Nanobody design against a RelE/ParE family toxin

The site on this type II toxin-antitoxin system toxin, a RelE/ParE family protein from Thomasclavelia ramosa, posed a mixed chemical problem. Its largely helical surface interspersed hydrophobic side chains with lysines, asparagines and an aspartate, so a binder had to cover greasy patches without leaving the neighboring polar groups unpartnered. All structures and binding effects described here were predicted, not measured.

Target: MDLNYKIEYTDSAINDLNHIVSYLSDYGNPMIITNFKNEIKRSLDNIKFFPKSHTIVFNQHGYDYYKLIIKNYIFIYHIDENNCKIIIFRIFHELEDYQNKLGY

Starting nanobody: QVQLQESGGGLVQAGGSLRLSCTTSGLNLGLYDMSWFRQAPGEEREFVGAINWNGSSTDYADSVKGRFTISRDNAKNTFYLQMNSLKTEDTAVYYCAASVVGMAYEPSEARYWGQGTQVTVSS

The two are predicted to dock like this:
């Protein structure tokens, strides 16, 4: 039980997802959103078992932040090991300068 | 300011029908899958059924398959639970819930919850 991480999203990451889904909805293809959500679920299920397998992109407040690429998007996450949680911090499009937007 | 509010609960005789509604505000429904859960007194919340964000996929607990139907109307920010052939075992508080990626089958997978509506099925 202690090895099963649960996925949580920050409010900022939810807002990032809202903007992404709104953007994808404007193109009128519901299959794109369904495929995106399926890929997110698959990738997040994988990091529950291998949470430290991706590139660390910065450290802040005692946490290492990892980069997970899903389709055209970059998920920035950290691990709360004490509570067995993986916290999705922010989500960016792959062409965004996320390091500059995070202040790095 | 996400809000989910159930309505349509009440007292009904066994064999009867009831339709629950869950009205949402502050949700981008293109992001969220929606689930119904129920809780009888002294028990844990249990999964009833779920519907994905665009309504193309549904799933149900075995105990309600064939009797309950979930649907959604994203234009009205509402999703529904149609309950037919009700049994006394269906007596519970019914909750709607929203989850970000994937339908919630366990309470811990839902991000937002309604306050619940009581359904009582008398024999």
């Amino acid at each position: 039980m202690d090895l099963n991480y649960k996925i949580e999203y920050t409010d900022s990451a939810i807002n990032d997802l809202n903007h992404i889904v709104s953007y994808l909805s404007d193109y009128g293809n519901p299959m794109i959103i369904t495929n995106f959500k399926n890929e997110i679920k698959r990738s997040l299920d994988n990091i529950k078992f291998f949470p430290k397998s991706h590139t660390i992109v910065f450290n802040q407040h005692g946490y290492d932040y990892y980069k997970l690429i899903i389709k055209n998007y970059i998920f920035i996450y950290h691990i709360d090991e004490n509570n067995c949680k993986i916290i999705i911090f922010r989500i960016f499009h792959e062409l965004e300068d996320y390091q500059n937007k995070l202040g790095y | 300011q996400v809000q989910l509010q159930e309505s349509g609960g009440g007292l009904v005789q066994a064999g009867g029908s009831l339709r629950l509604s869950c009205t949402t505000s502050g949700l981008n429904l293109g992001l969220y899958d929606m689930s119904w859960f129920r809780q009888a007194p002294g028990e844990e919340r249990e999964f009833v059924g779920a519907i994905n964000w665009n309504g193309s996929s549904t799933d149900y607990a075995d105990s309600v398959k064939g009797r309950f139907t979930i649907s959604r109307d994203n234009a009205k920010n509402t999703f529904y639970l149609q309950m037919n052939s009700l049994k006394t075992e269906d007596t519970a508080v019914y909750y709607c819930a929203a989850s970000v990626v994937g339908m919630a089958y366990e309470p811990s997978e839902a991000r937002y919850w309604g306050q619940g509506t009581q359904v009582t099925v008398s024999s």

Residues were numbered sequentially along each chain, not by an antibody scheme. The starting binder used N28, L31 and D33 in CDR1, W53 in CDR2, and V100, V101, S108 and R111 in CDR3. A script chose the edits, all in the binder, and applied them to the current lead, initially the starting design.

Variant 1. V101Y replaced a CDR3 valine that rested against target I40 and K41. The edit was predicted to render the binder less sticky toward the target. The variant could not be docked reliably, so any penalty for the larger, polar-tipped ring remained conjecture.

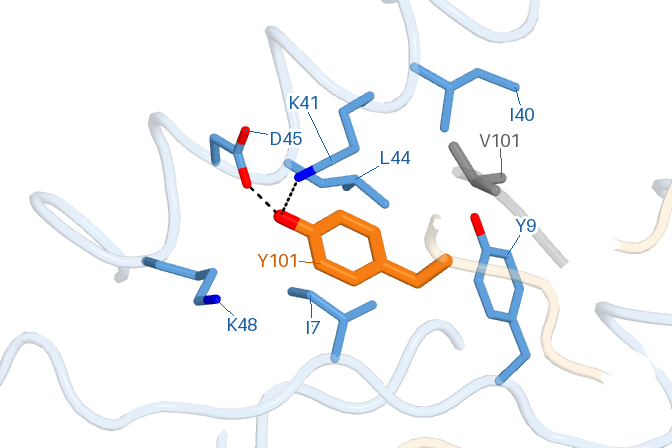
V101Y near target Y9, I40, K41 and L44, with the old side chain gray, the new one orange and target residues blue. Here and below, any dashes link polar atoms that lie close in one sampled model; the text follows the consensus of the predictions, so the two can differ.

Variant 2. L31Y/V100W changed the CDR1 leucine lying on target L17 and V21 and the CDR3 valine lying on target Y9 and I14; both backbones hydrogen-bonded to target K37. With this pair adopted, the target was expected to be held more weakly. Y31 moved to target V21 and S22, while W100 reached target L17, V21, F36, K37 and I40 and hydrogen-bonded to N18. The backbone bonds survived, but binder D33 lost its salt bridge to K37. The broader coverage apparently did not repay the contacts given up.

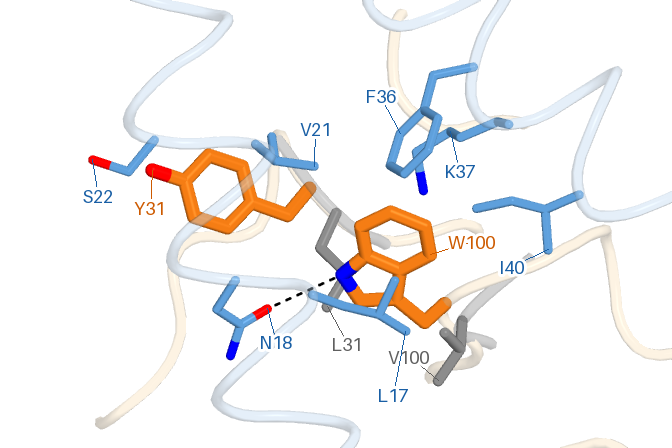
L31Y/V100W with target L17, N18, V21, S22, F36, K37 and I40.

Variant 3. V100A/S108F shortened the valine on target Y9 and I14 and enlarged the CDR3 serine beside target K6. All told, the variant was predicted to bind much more weakly. Its placement was uncertain. Alanine may have left the hydrophobic patch underfilled, but the phenylalanine could also have contributed.

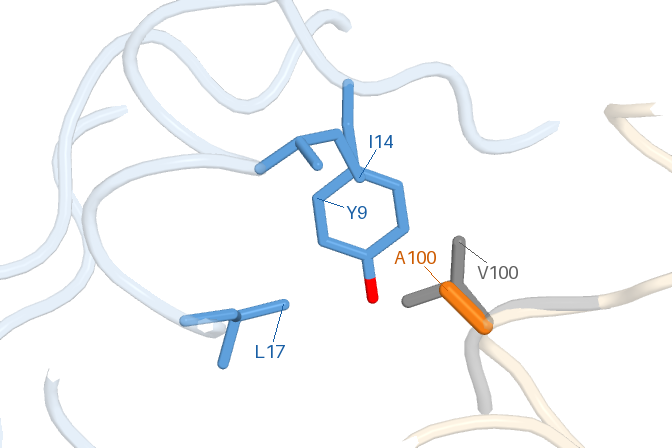
V100A, laid onto the earlier design's pose, near target Y9, I14 and L17.

Variant 4. Y32P/V100I altered a CDR1 tyrosine that grazed target I14, N18 and K37, along with the valine on target Y9 and I14. Predicted binding was down against the current lead. No dependable complex emerged, and the effect of proline's backbone restraint could not be separated from that of isoleucine's extra carbon.

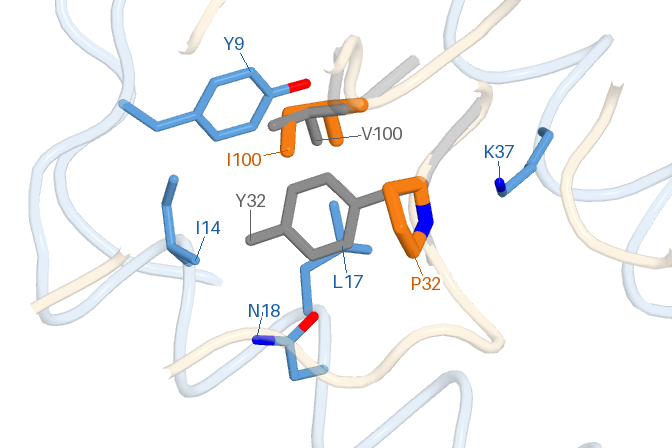
Y32P/V100I near target Y9, I14, L17, N18 and K37.

Variant 5. L31V/R111Y changed the leucine on target L17 and V21 and a CDR3 arginine that formed a salt bridge with target D11, hydrogen-bonded to the Y9 backbone and leaned on I14. What the pair did to modelled binding was reduce it. V31 kept the leucine's contacts and added target N18, whereas Y111 only touched Y9. Losing the arginine's charge pairing and hydrogen bond seemed the likelier cost.

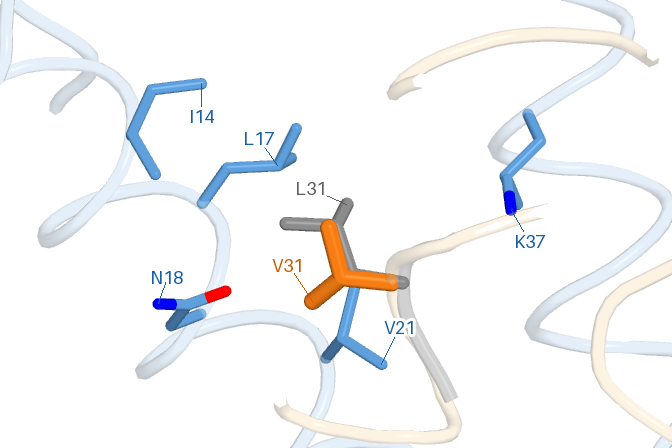
L31V among target L17, N18, V21 and K37.

Variant 6. V100I/V101Y enlarged both CDR3 valines, which covered target Y9 and I14, and I40 and K41, respectively. Our model estimated that the pair greatly diminished binding, and it found no trustworthy pose. The drop exceeded that for V101Y alone, suggesting that even one extra carbon at position 100 was costly in this setting.

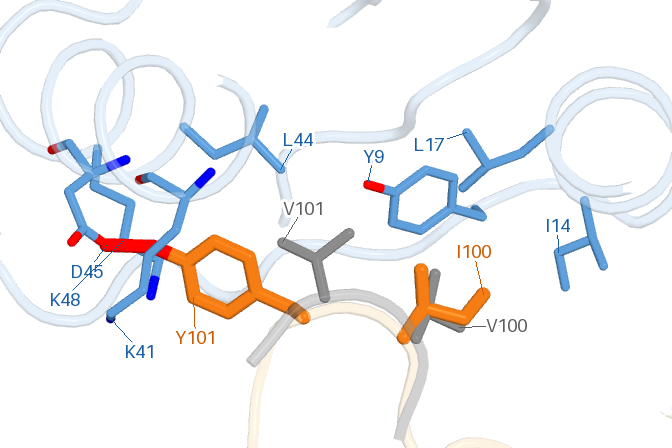
V100I/V101Y near target Y9, I14, L17, K41 and L44.

Variant 7. V100M alone replaced the valine on target Y9 and I14. It rendered the binder far less sticky in the prediction, with no well-defined binding mode. Since methionine is also hydrophobic, the position probably depended on valine's compact, branched shape as well as its greasiness.

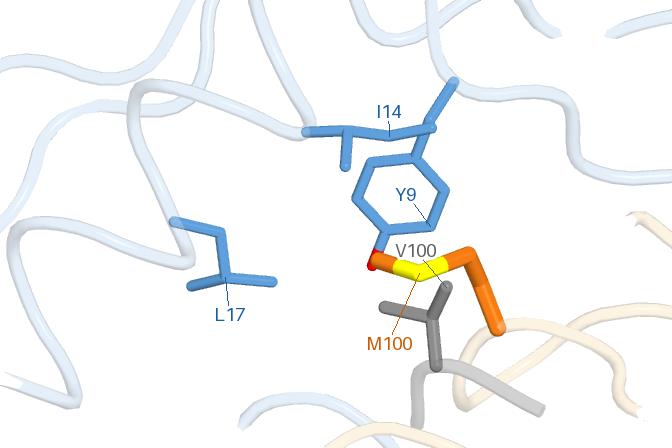
V100M near target Y9, I14 and L17.

Variant 8. N54R changed a CDR2 asparagine that only brushed target P30 and T34. With arginine there, the target was expected to be held more weakly. The complex was too uncertain to read contacts from. A long cation might have been unwelcome near the target's lysines, but nothing established that.

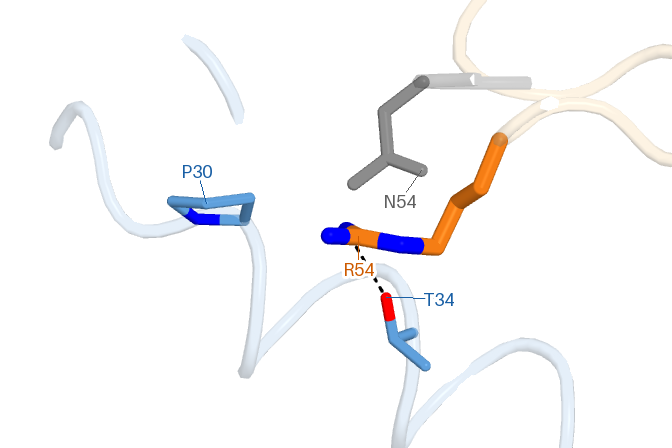
N54R beside target P30 and T34.

Variant 9. V101W/R111F put aromatics in place of the valine on target I40 and K41 and the arginine that engaged target Y9, D11 and I14. Overall, the variant was predicted to bind more weakly. The binder shifted: W101 hydrogen-bonded to target Y9 and contacted L17, F36, K37, I40, K41 and L44, while F111 lay on target Y9, I14 and L17. Binder Y112 gained a hydrogen bond to target N18, but the arginine's polar links vanished, as did the W53 bond to target T34 and the V100 contact with Y9. Added hydrophobic contact apparently could not offset these losses.

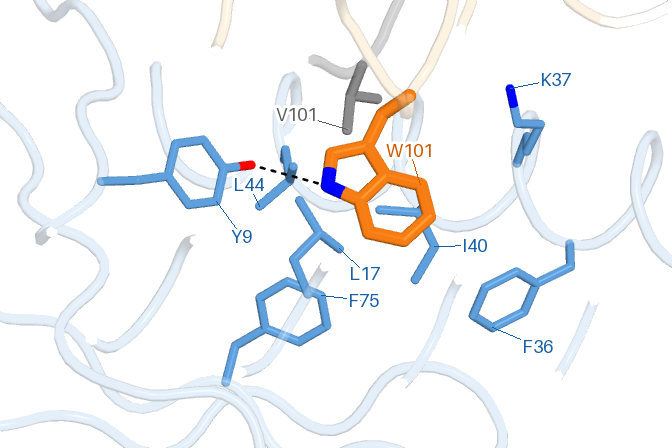
V101W among target Y9, L17, F36, K37, I40 and L44.

Variant 10. G30Y/L31Y replaced a CDR1 glycine that skimmed target V21, I33 and K37 and the leucine on target L17 and V21. Computed binding was sharply down against the current lead, and the binder's position was unresolved. Two adjacent rings may have crowded the loop against the helical surface.

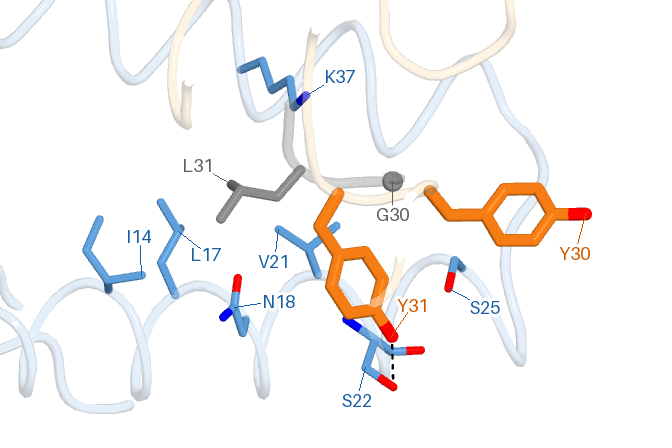
G30Y/L31Y near target L17, N18, V21, S22, S25 and K37.

Variant 11. L31M/V100A changed the leucine on target L17 and V21 and the valine on target Y9 and I14. The predicted effect was to reduce binding severely, with no credible docked structure. This echoed the earlier V100A variant, although alanine had not been tested alone in either.

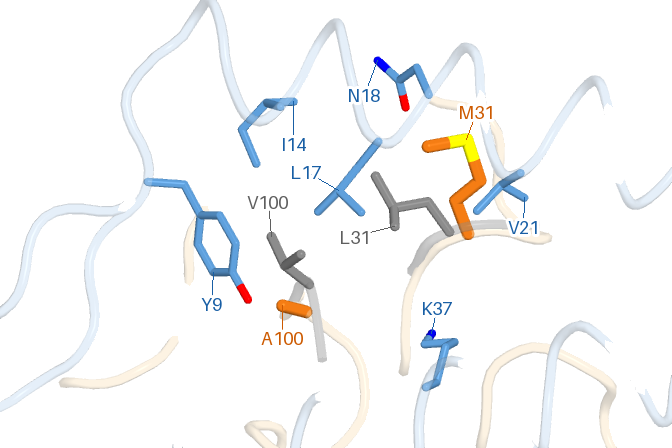
L31M/V100A, laid onto the earlier design's pose, near target Y9, I14, L17, V21 and K37.

Variant 12. G102L/R111N changed a CDR3 glycine at the fringe of target K41 and the arginine engaging target Y9, D11 and I14. Our model estimated that the pair diminished binding. L102 took up contact with K41 as binder V101 lost it, and N111 retained only I14. Short, neutral asparagine could not replace the salt bridge, a plausible cause shared with the other arginine replacements.

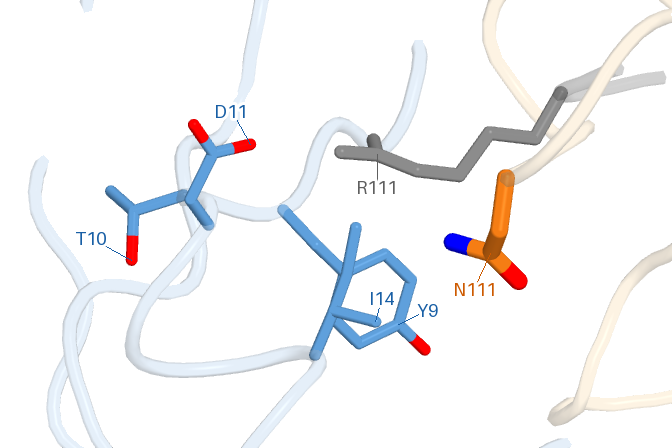
R111N near target Y9, T10, D11 and I14.

Variant 13. G30R/M103P changed the glycine skimming target V21, I33 and K37 and a CDR3 methionine with no persistent target contact. The pair was predicted to make the binder stickier, and it became the current lead. R30 lay against target S25, binder L31 gained contact with target N18, and P103 stayed off the target. The extra CDR1 contact or a stiffer CDR3 could have been responsible.

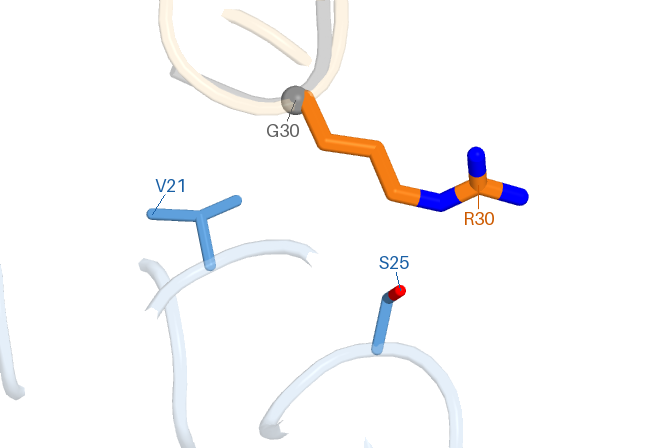
G30R beside target V21 and S25.

Variant 14. L31I/W53T changed the leucine now touching target L17, N18 and V21 and the CDR2 tryptophan that covered target P30, I33 and K37 and hydrogen-bonded to T34. With both adopted, the target was expected to be held about as tightly, so the current lead stayed. I31 kept L17 and V21 but lacked the leucine's backbone bond to K37. T53 hydrogen-bonded to K37 instead, and binder V101 moved from target K41 to K37. These new contacts may have compensated for the missing ring.

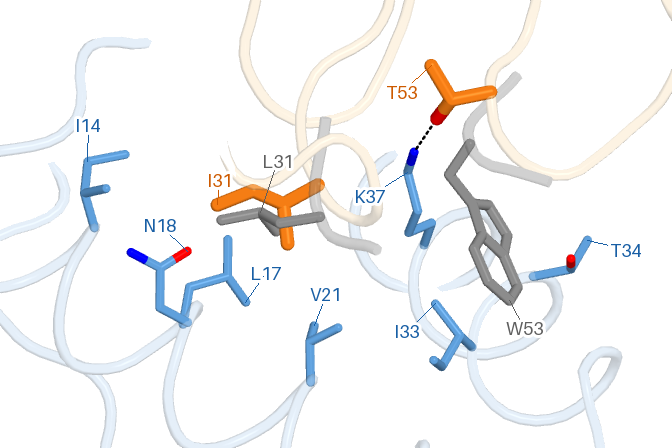
L31I/W53T with target L17, V21, I33, T34 and K37.

Variant 15. Y32T/S108G shrank two marginal residues, the tyrosine grazing target I14 and K37 and the serine now grazing target K6. All told, predicted binding was no different, and the edits were not kept. T32 still brushed K37, G108 made no lasting contact, and binder N28 took over a contact with target N18 from L31. Neither original side chain seemed to contribute much.

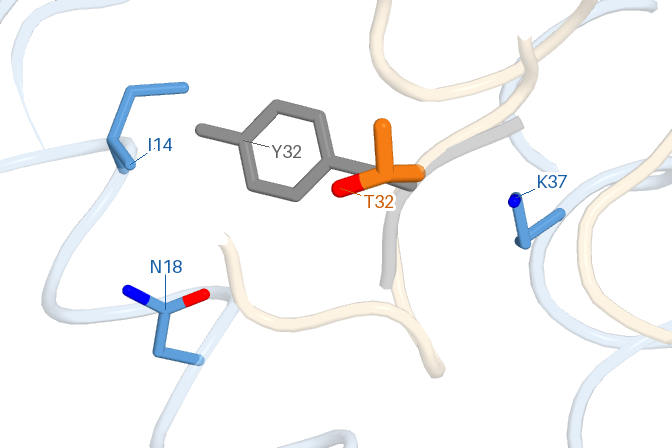
Y32T near target I14, N18 and K37.

Variant 16. E106I/S108Y replaced a CDR3 glutamate that formed a salt bridge with target K6 in the current lead and the serine near that same lysine. Modelled binding was flat, and the current lead stood. I106 made no regular contact, while Y108 rested on K6. Either the salt bridge was worth little or the ring made up for it.

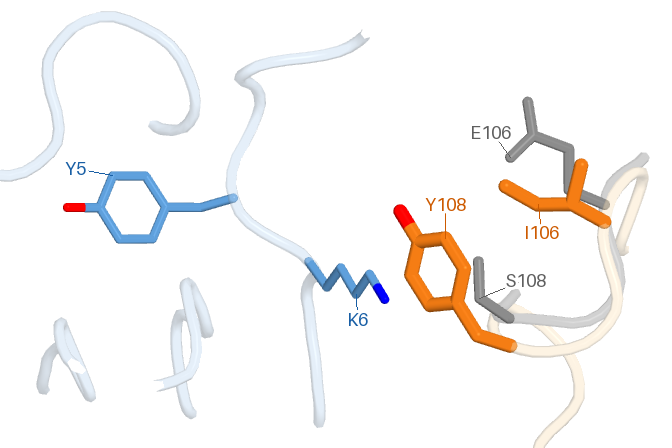
E106I/S108Y beside target Y5 and K6.

Variant 17. R30I replaced the CDR1 arginine lying against target S25. Its effect on predicted binding was to improve it, and the edit was carried forward. I30 contacted target V21 and I33, and its backbone hydrogen-bonded to K37. Binder V101 gained contact with K37 and S108 with K6, while L31 lost target N18 and E106 lost its salt bridge. A branched hydrocarbon probably suited the two aliphatic target residues better than a long cation did.

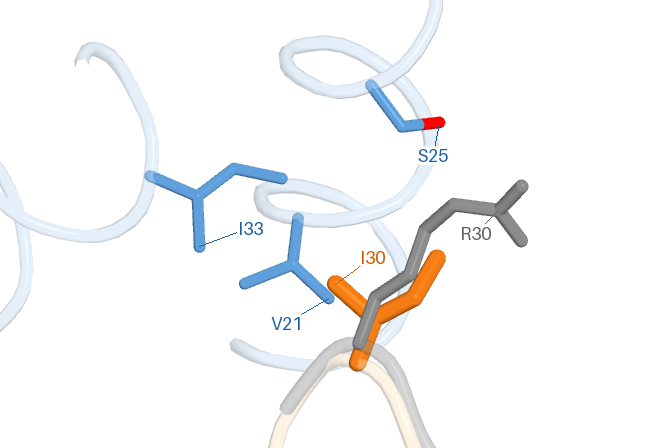
R30I near target V21, S25 and I33.

Variant 18. I30M/V100G changed the isoleucine on target V21 and I33 and the valine on target Y9 and I14. Our model estimated that the pair greatly diminished binding and could not place the binder with confidence. Removing the valine side chain was a likely cause, given the earlier results there, but methionine's share was unknown.

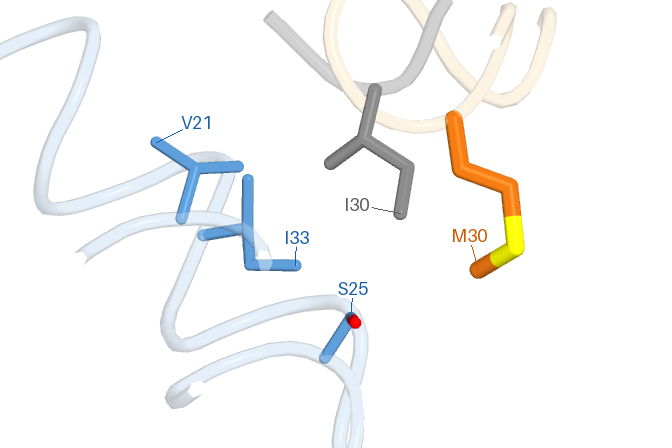
I30M near target V21, S25 and I33.

Variant 19. Y32P/S99G changed the tyrosine grazing target I14 and K37 and a CDR3 serine with no sustained target contact. The pair rendered the binder stickier in the prediction and became the current lead. P32 only brushed K37, and G99 stayed clear of the target. CDR1 instead settled toward target N18: binder N28 and I30 gained backbone hydrogen bonds with it, and I30 also lay against it. I30 gave up target I33 and its bond to K37, and L31 lost target L17. Altered loop shape was the likely explanation. Y32P had fared worse alongside V100I in an earlier background, so its effect could not be judged apart from its partners.

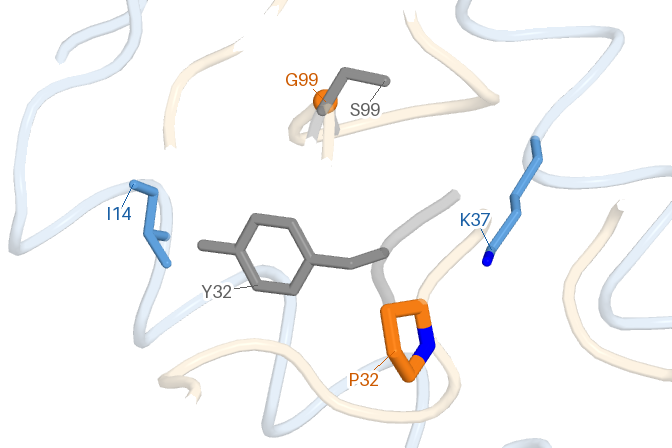
Y32P/S99G near target I14 and K37.

The best design overall was variant 19, carrying G30I/Y32P/S99G/M103P. It was predicted to bind far better than the starting nanobody, with a confidently modelled interface.

Final nanobody: QVQLQESGGGLVQAGGSLRLSCTTSGLNLILPDMSWFRQAPGEEREFVGAINWNGSSTDYADSVKGRFTISRDNAKNTFYLQMNSLKTEDTAVYYCAAGVVGPAYEPSEARYWGQGTQVTVSS

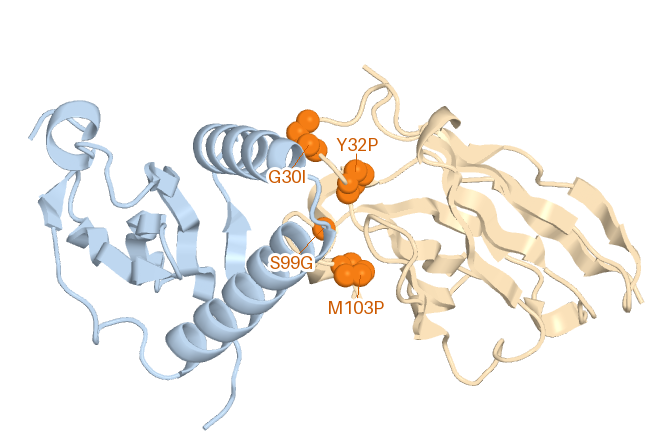
The whole final complex, with the target pale blue, the binder pale orange and side chains differing from the start as orange spheres.

The predictions favored compact hydrophobic side chains framed by specific polar partners. In CDR3, that meant valine at 100 on target Y9 and I14, valine at 101 on target K37 and I40, and arginine at 111 for target D11 and the Y9 backbone. In CDR1, it meant isoleucine at 30 and leucine or perhaps isoleucine at 31 over target V21, with N28 hydrogen-bonding to target N15 and N18 and D33 pairing with target K37. Binder W53 covered target P30 and I33 and hydrogen-bonded to T34, although threonine was tolerated alongside L31I. Positions 106 and 108 appeared permissive, while proline at 32 and 103 and glycine at 99 accompanied gains, possibly by shaping the loops.

The predictions disfavored every tested replacement of V100 or R111, aromatics at 101, tyrosine at 30 or 31, and arginine at 54, though many of these were seen only in pairs. Above all, they argued against gaining bulky hydrophobic contact at the expense of the salt bridges to target D11 and K37.